# Mutating a minibinder against a Xanthomonadaceae diguanylate cyclase

The target was a diguanylate cyclase, possibly a single domain of it, from a Xanthomonadaceae bacterium. Its site combined an exposed strand edge with hydrophobic and charged side chains from the neighboring strands and helices.

Target sequence: MAHECAQPLSLAFFDIDHFKSVNDTHGHDAGDRVLQTMGGILRDSVGGRDISARLGGEEFVVLFADRPPAEVEALVQRIRRQFEQEVAAFKVTVSAGVAHRQPGETLHLHLRRTDVALYEAKRAGRDRLAVSSGAATETTG

Starting minibinder, 64 residues: RRIADMELIETDDPNVKIIKIFYEDGSTAELIVEYDKDGPFVHNFDSGSLSKDDLAKVFEKFLL

Computed backbone of the complex, before any changes:
Amino acid sequence: MAHECAQPLSLAFFDIDHFKSVNDTHGHDAGDRVLQTMGGILRDSVGGRDISARLGGEEFVVLFADRPPAEVEALVQRIRRQFEQEVAAFKVTVSAGVAHRQPGETLHLHLRRTDVALYEAKRAGRDRLAVSSGAATETTG
Amino acid sequence: RRIADMELIETDDPNVKIIKIFYEDGSTAELIVEYDKDGPFVHNFDSGSLSKDDLAKVFEKFLL
């Protein structure tokens, strides 16, 4: 598309499931390798105007700019599966929450909906993506 | 706690900048921003306490 009439914006939060247990079972060098793996996958997966960040110990955020919502959801699932494959020795998974920006929504409210989606992924059993919609959050294992 | 000011600080590495956040209670937080061909990558350097509300303010001021 040569010109955009609207600019999609999506947020994803990732939180590594049971990260304390990885450190407790395999030592903190293993935990550091798990964090480095997630950070590397995110750096390799983002581009253009996307922004990725690590927040505290085991939580990561990505802002996806100018990408269709379905593409964002597929990429988040691919990131989760690649993570699981690359850290398979530790049997660790990652939960994700996604929200797509609604018309007129502030970034603050958008981040809050994304955080709620992450919470819902964790509450539904972890190791999954939950997507906020305006009315209900969908989860996908 | 409430943000009093935020600063974007250049470092010796032109691909690395620091966002420093000053809170009204006198405390601070720092974020490291690394730039490469794929855009900025932000990580929270040992502060451990940056809220998602504060992250929104950082994104709005410096990254969006």

All structures and binding outcomes here were computed, and none was measured.

At the start, the binder's fourth strand paired with target Ser52 and Arg54, its helix lay against target Ile51, Leu63, Leu107 and His108, and its third strand formed salt bridges with target Arg43. Each variant was built on the running best, and its mutations were carried forward only if the prediction improved.

## L63H

For L63H, the predicted binding verdict was unfavorable. Leu63, late in the binder's helix, had rested against target Ile51, and with histidine the binder could not be placed reliably. A polar ring probably suited this hydrophobic contact poorly.

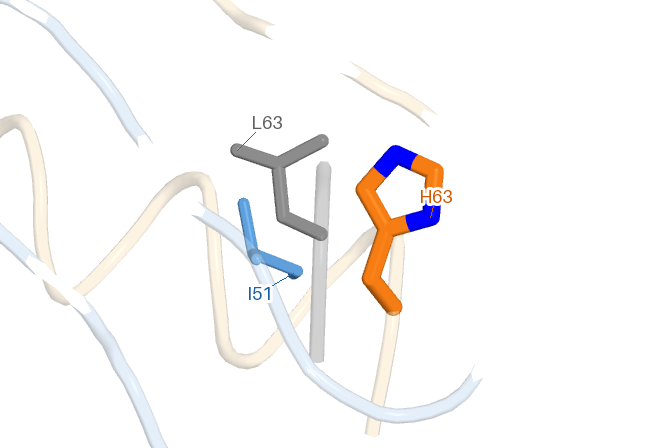
L63H beside target Ile51, with the old side chain gray, the new one orange and the target blue. Only one of the repeated predictions is pictured each time, with dashes for its possible hydrogen bonds; the text counts only contacts that most of the models share.

## D53R

The D53R variant was predicted to perform on par with the running best. Arginine lost this helix position's hydrogen bond to target His108 but still lay against it, suggesting that the bond was dispensable.

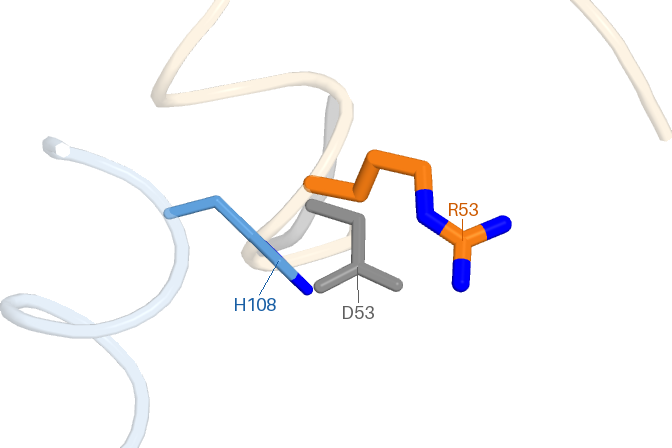
D53R beside target His108.

## F59I

F59I in the binder's helix was expected to leave affinity intact. Phenylalanine had spanned target Ile51, Leu63 and Leu107, whereas isoleucine held only Leu107. A smaller hydrophobic side chain apparently sufficed.

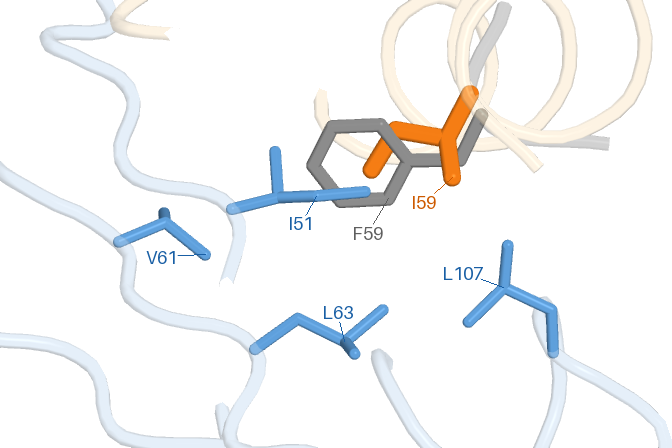
F59I with target Ile51, Val61, Leu63 and Leu107.

## F41L

The computed verdict on F41L was neutral. This fourth-strand position lost its hold on target Arg43 and Ser52, and the binder shifted. Binder Val42 gave up a backbone hydrogen bond to target Arg54 but reached target Ile51, which may have compensated.

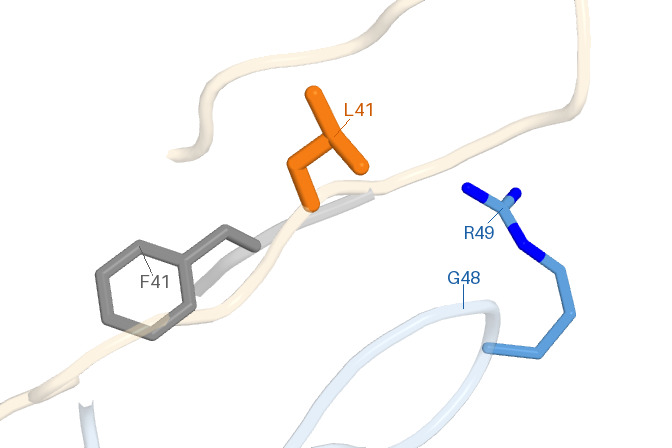
F41L near target Gly48 and Arg49, with the old binder laid onto the new pose.

## D38L

In the model, D38L performed about as well as the running best. The loop aspartate had only grazed the target, and leucine's contact with target Gly47 brought no clear benefit.

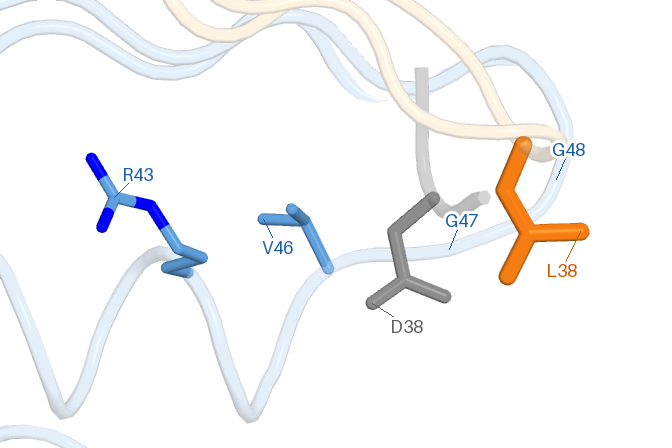
D38L with target Arg43, Val46, Gly47 and Gly48.

## K57D

K57D was expected to raise affinity, and it was carried forward. The helix lysine had made no lasting contact, while aspartate hydrogen-bonded to target His108, plausibly because a short acceptor suited that histidine. Elsewhere, binder Pro40 met target Ile51, and binder Asn44 gained packing and a hydrogen bond with target Leu55.

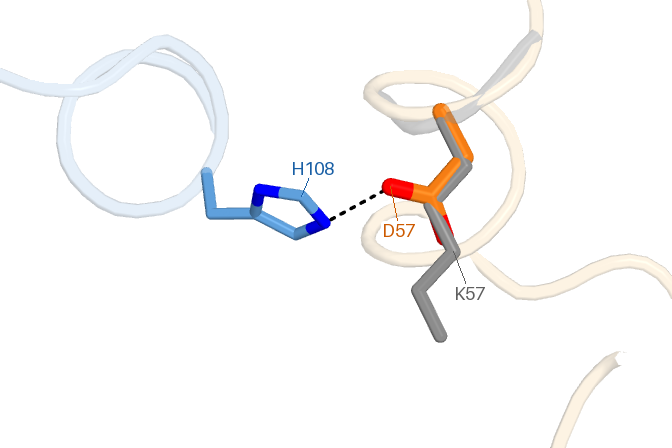
K57D beside target His108.

## D36E/F41M/F59I/L64A

For D36E/F41M/F59I/L64A, the modelled verdict was unfavorable. Binder Glu36 stayed marginal, and binder Met41 traded target Ser52 for Val46. Binder Ile59 lost target Ile51, while the terminal alanine lost packing with target Ile51 and Leu63 and a backbone bond to target Met1.

The binder shifted and lost its backbone bond to target Arg54. F59I had been tolerated alone, so the cost probably came from the other mutations or the combination.

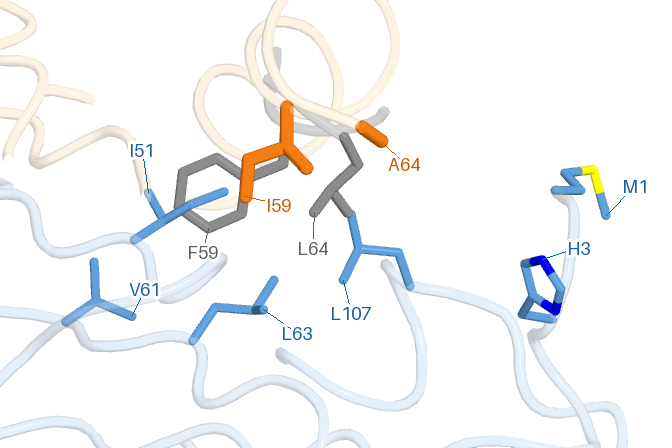
F59I/L64A with target Met1, Ile51, Leu63 and Leu107.

## E34D/P40D/D57E/L64K

The E34D/P40D/D57E/L64K variant was predicted to perform worse than the running best, and it yielded no dependable complex. It changed the reach of the acids contacting target Arg43 and His108, and put charges where binder Pro40 and Leu64 had met target Ile51. Charge beside that hydrophobic residue was a plausible cause, though no mutation was isolated.

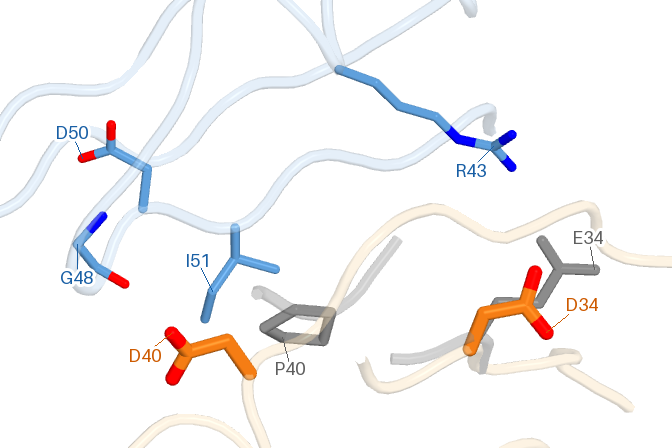
E34D/P40D laid onto the earlier pose, with target Arg43, Gly48, Asp50 and Ile51.

## A56Y

A56Y in the binder's helix was expected to lower affinity. Alanine had sat against target Leu107 and His108, and tyrosine left the binding mode uncertain. There was probably too little room between the helices for a ring.

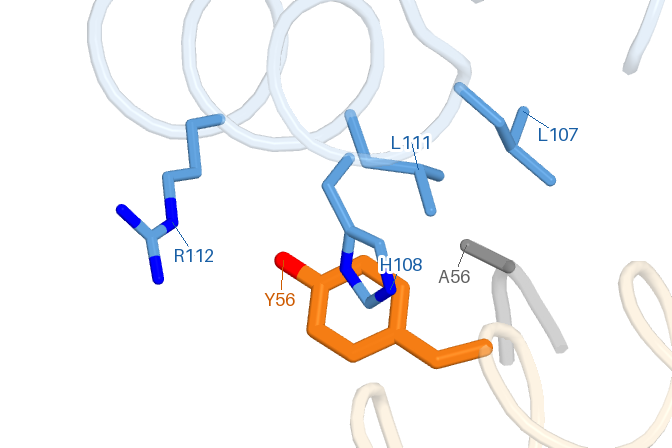
A56Y with target Leu107, His108, Leu111 and Arg112.

## D36S

The predicted verdict on D36S was neutral. This third-strand aspartate only brushed target Arg43 by then, so serine had little to lose. The hydrogen bond from binder Asn44 to target Leu55 also disappeared without evident cost.

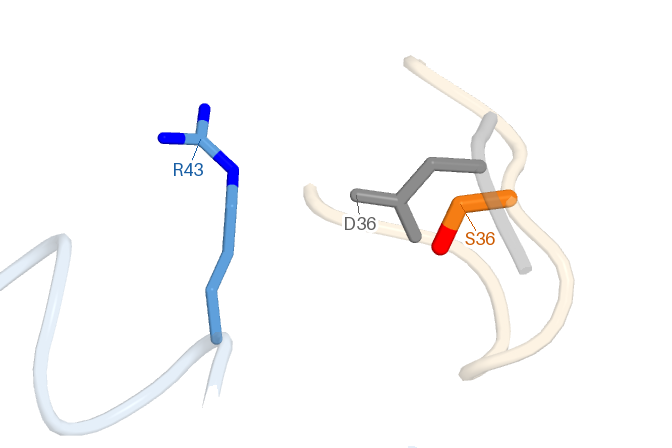
D36S near target Arg43.

## G39V

The G39V variant performed far better in the model and became the running best. Glycine had made no stable contact, whereas valine reached from the fourth strand to target Val46 and Gly47. Its branched side chain likely covered this loop while favoring the strand conformation.

Binder Phe41 also reached target Val46, and binder Asp36 regained its salt bridge with target Arg43. Binder His43 lost a hydrogen bond to that arginine, and binder Asn44 let go of target Leu55.

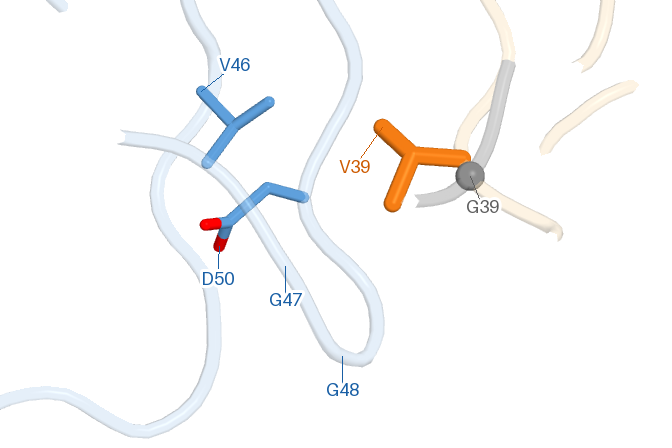
G39V with target Val46, Gly47, Gly48 and Asp50.

## H43T/L50I

H43T/L50I was expected to raise affinity, and both mutations were kept. Their own contacts changed little: strand residue 43 stayed peripheral, and loop residue 50 still touched target Leu55. The gain may have been indirect, since binder Phe41 exchanged target Val46 for Gly39, Arg54 and Phe60, although binder Asp36 lost its salt bridge.

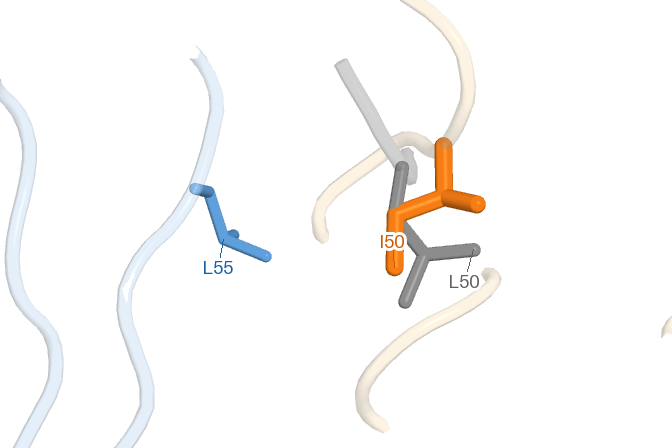
L50I beside target Leu55.

## E10D

For E10D, the computed verdict was neutral. Neither acid engaged the target from this position in the binder's first strand.

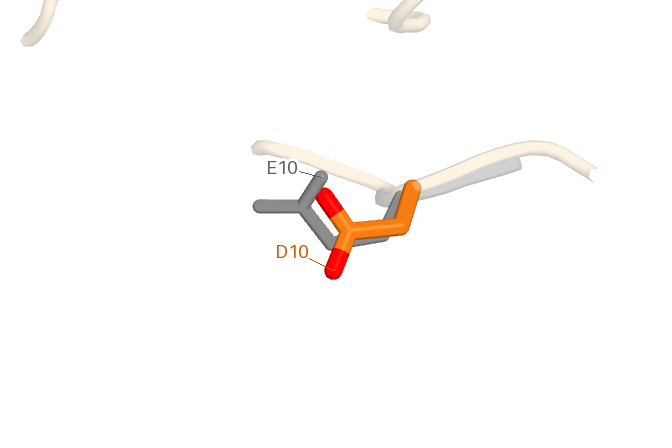
E10D, with no target residue close enough to draw.

## P40E

The P40E variant was predicted to perform far worse than the running best. The fourth-strand proline had lain against target Ile51 and made a backbone hydrogen bond with target Ser52. Glutamate kept neither, and binder Phe41 and Ile50 also lost contacts. A carboxylate was probably ill suited beside the target's hydrophobic Ile51 and acidic Asp50.

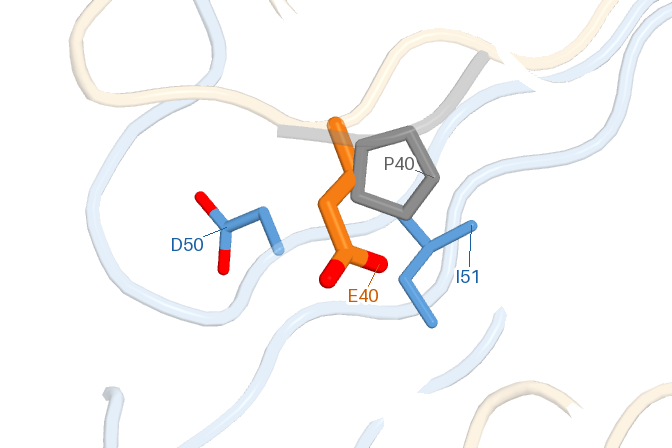
P40E with target Asp50 and Ile51.

## S47G

S47G was expected to leave affinity unchanged. This binder loop position had no persistent target contact with or without its side chain.

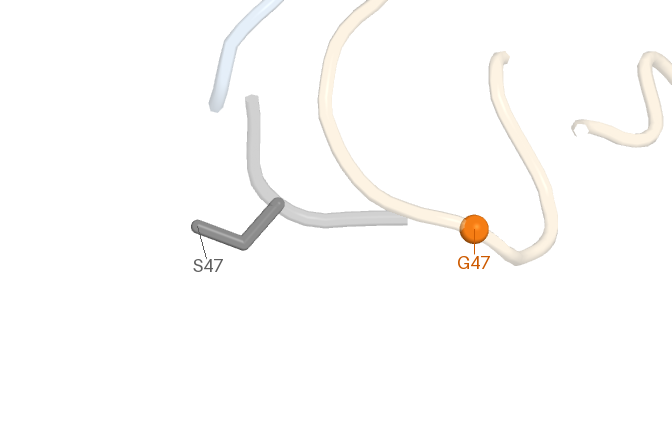
S47G, with the old binder laid onto the new pose and no target residue close enough to draw.

## V39F/F41Y

The modelled verdict on V39F/F41Y was strongly unfavorable. Binder Phe39 retained valine's contacts with target Val46 and Gly47. Binder Tyr41 kept target Arg43 and Ser52 but lost Gly39, Arg54 and Phe60. The added hydroxyl may have prevented the ring from seating, although bulk at position 39 could also have contributed.

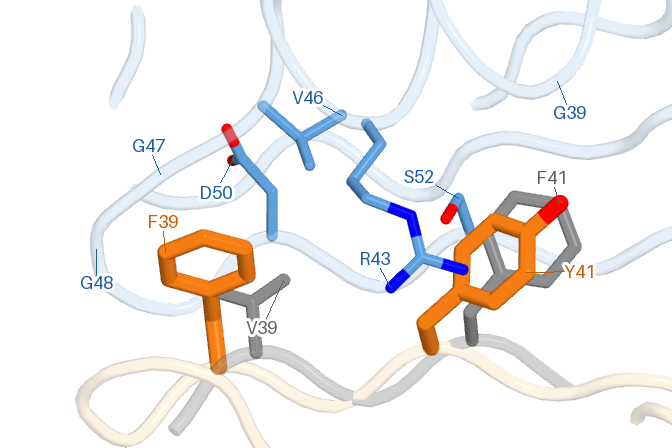
V39F/F41Y with target Gly39, Arg43, Val46, Gly47 and Ser52.

## L55I/F59M/E60Y/L64A

The L55I/F59M/E60Y/L64A variant was computed to perform far worse than the running best. In the binder's helix, Met59 spread across the target's strands but left target Leu107, while Tyr60 added target Leu9 and Leu63. Binder Ile55, however, lost target Ala53 and Val61, and the terminal Ala64 only skimmed target Ile51 and Leu63.

Backbone hydrogen bonds to target Arg54 and His108 also disappeared, and binder Asp36 approached the like-charged target Asp44. The new packing apparently could not offset these changes.

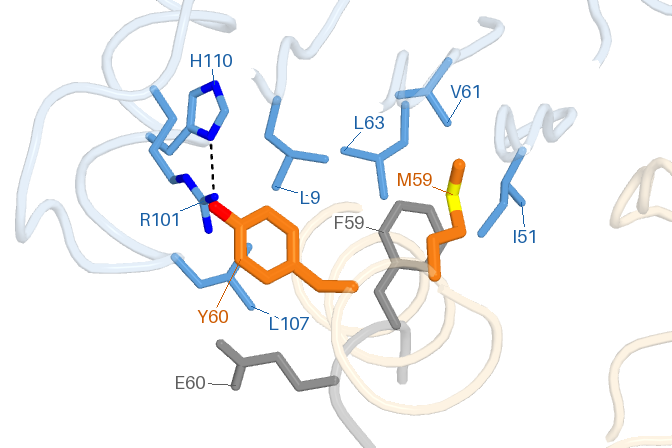
F59M/E60Y with target Leu9, Ile51, Val61, Leu63 and Leu107.

## V42L/N44P/K52P/L63M

V42L/N44P/K52P/L63M was expected to raise affinity, and the whole set was carried forward. Binder Leu42 preserved the strand pairing, and binder Met63 stayed against target Ile51. Binder Pro44 replaced a backbone bond to target Arg54 with packing. Binder Pro52 kept target Phe13 but gave up target Leu55 and the salt bridges to target Glu59 and Asp115.

Binder Ile50 gained a backbone bond to target Leu55, and binder Phe41 traded target Arg54 for Ala53. The prolines may have stiffened the strand's end and the helix's start, but no single mutation could be credited.

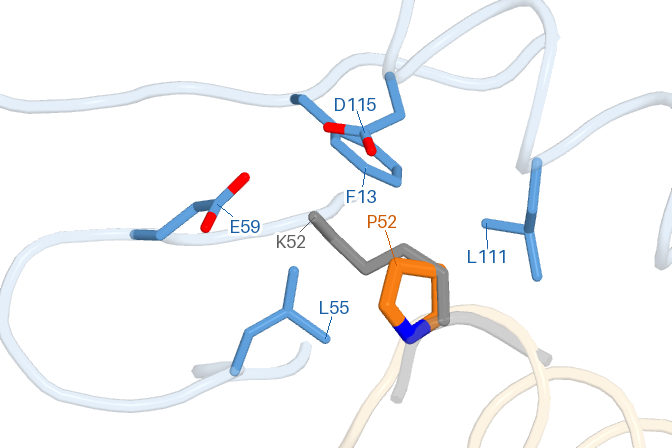
K52P with target Phe13, Leu55, Glu59, Leu111 and Asp115.

## F59D

For F59D, the predicted verdict was strongly unfavorable. The helix phenylalanine had nestled among target Ile51, Leu63 and Leu107, and aspartate gave no trustworthy placement. Since isoleucine had been tolerated earlier, burying a charge was a likelier problem than losing the ring.

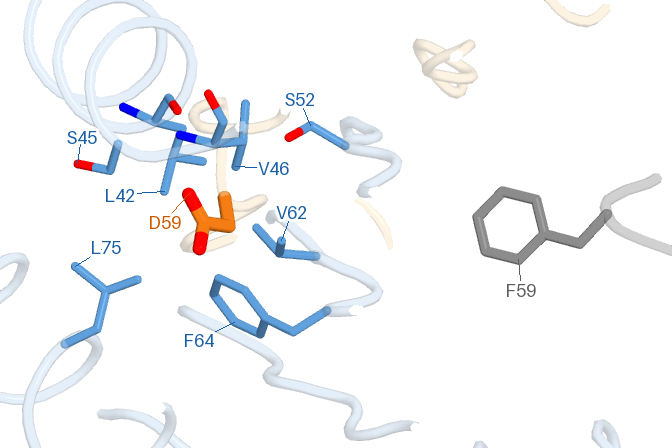
F59D laid onto the earlier pose, with target residues including Leu42, Val46, Val62 and Phe64.

## The resulting design

The best design carried G39V/V42L/H43T/N44P/L50I/K52P/K57D/L63M and was predicted to bind far better than the start, with a confidently modelled interface.

Final sequence: RRIADMELIETDDPNVKIIKIFYEDGSTAELIVEYDKDVPFLTPFDSGSISPDDLADVFEKFML

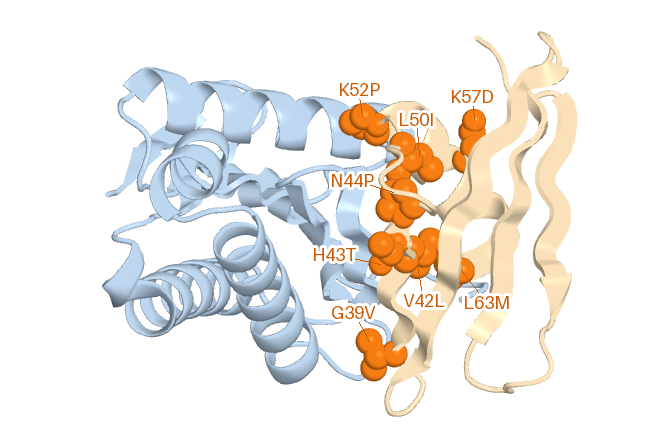
The final complex, with the target pale blue, the binder pale orange and side chains that differ from the start as orange spheres.

## What this target wants from a binder

The predictions favored a binder strand paired with target Ser52 and Arg54 and lined with nonpolar side chains. Binder Val39 covered target Val46 and Gly47, binder Pro40 met target Ile51, binder Phe41 reached target Phe60, and binder Leu42 lay on target Ala53.

Along the binder's helix and tail, they favored hydrophobic residues at 55, 59, 63 and 64, facing the surface formed by target Ile51, Leu55, Leu63 and Leu107. They also favored a small residue at 56 and an aspartate at 57 for target His108. Binder Glu34 retained its salt bridge with target Arg43, while the single mutations at binder positions 10, 36, 38, 47 and 53 made little difference.

The predictions argued against acids at binder positions 40 and 59, a bulky ring at 56 and histidine at 63. Less certainly, because these changes came in groups, they disfavored enlarging Val39 and Phe41 together and trimming or charging Leu64.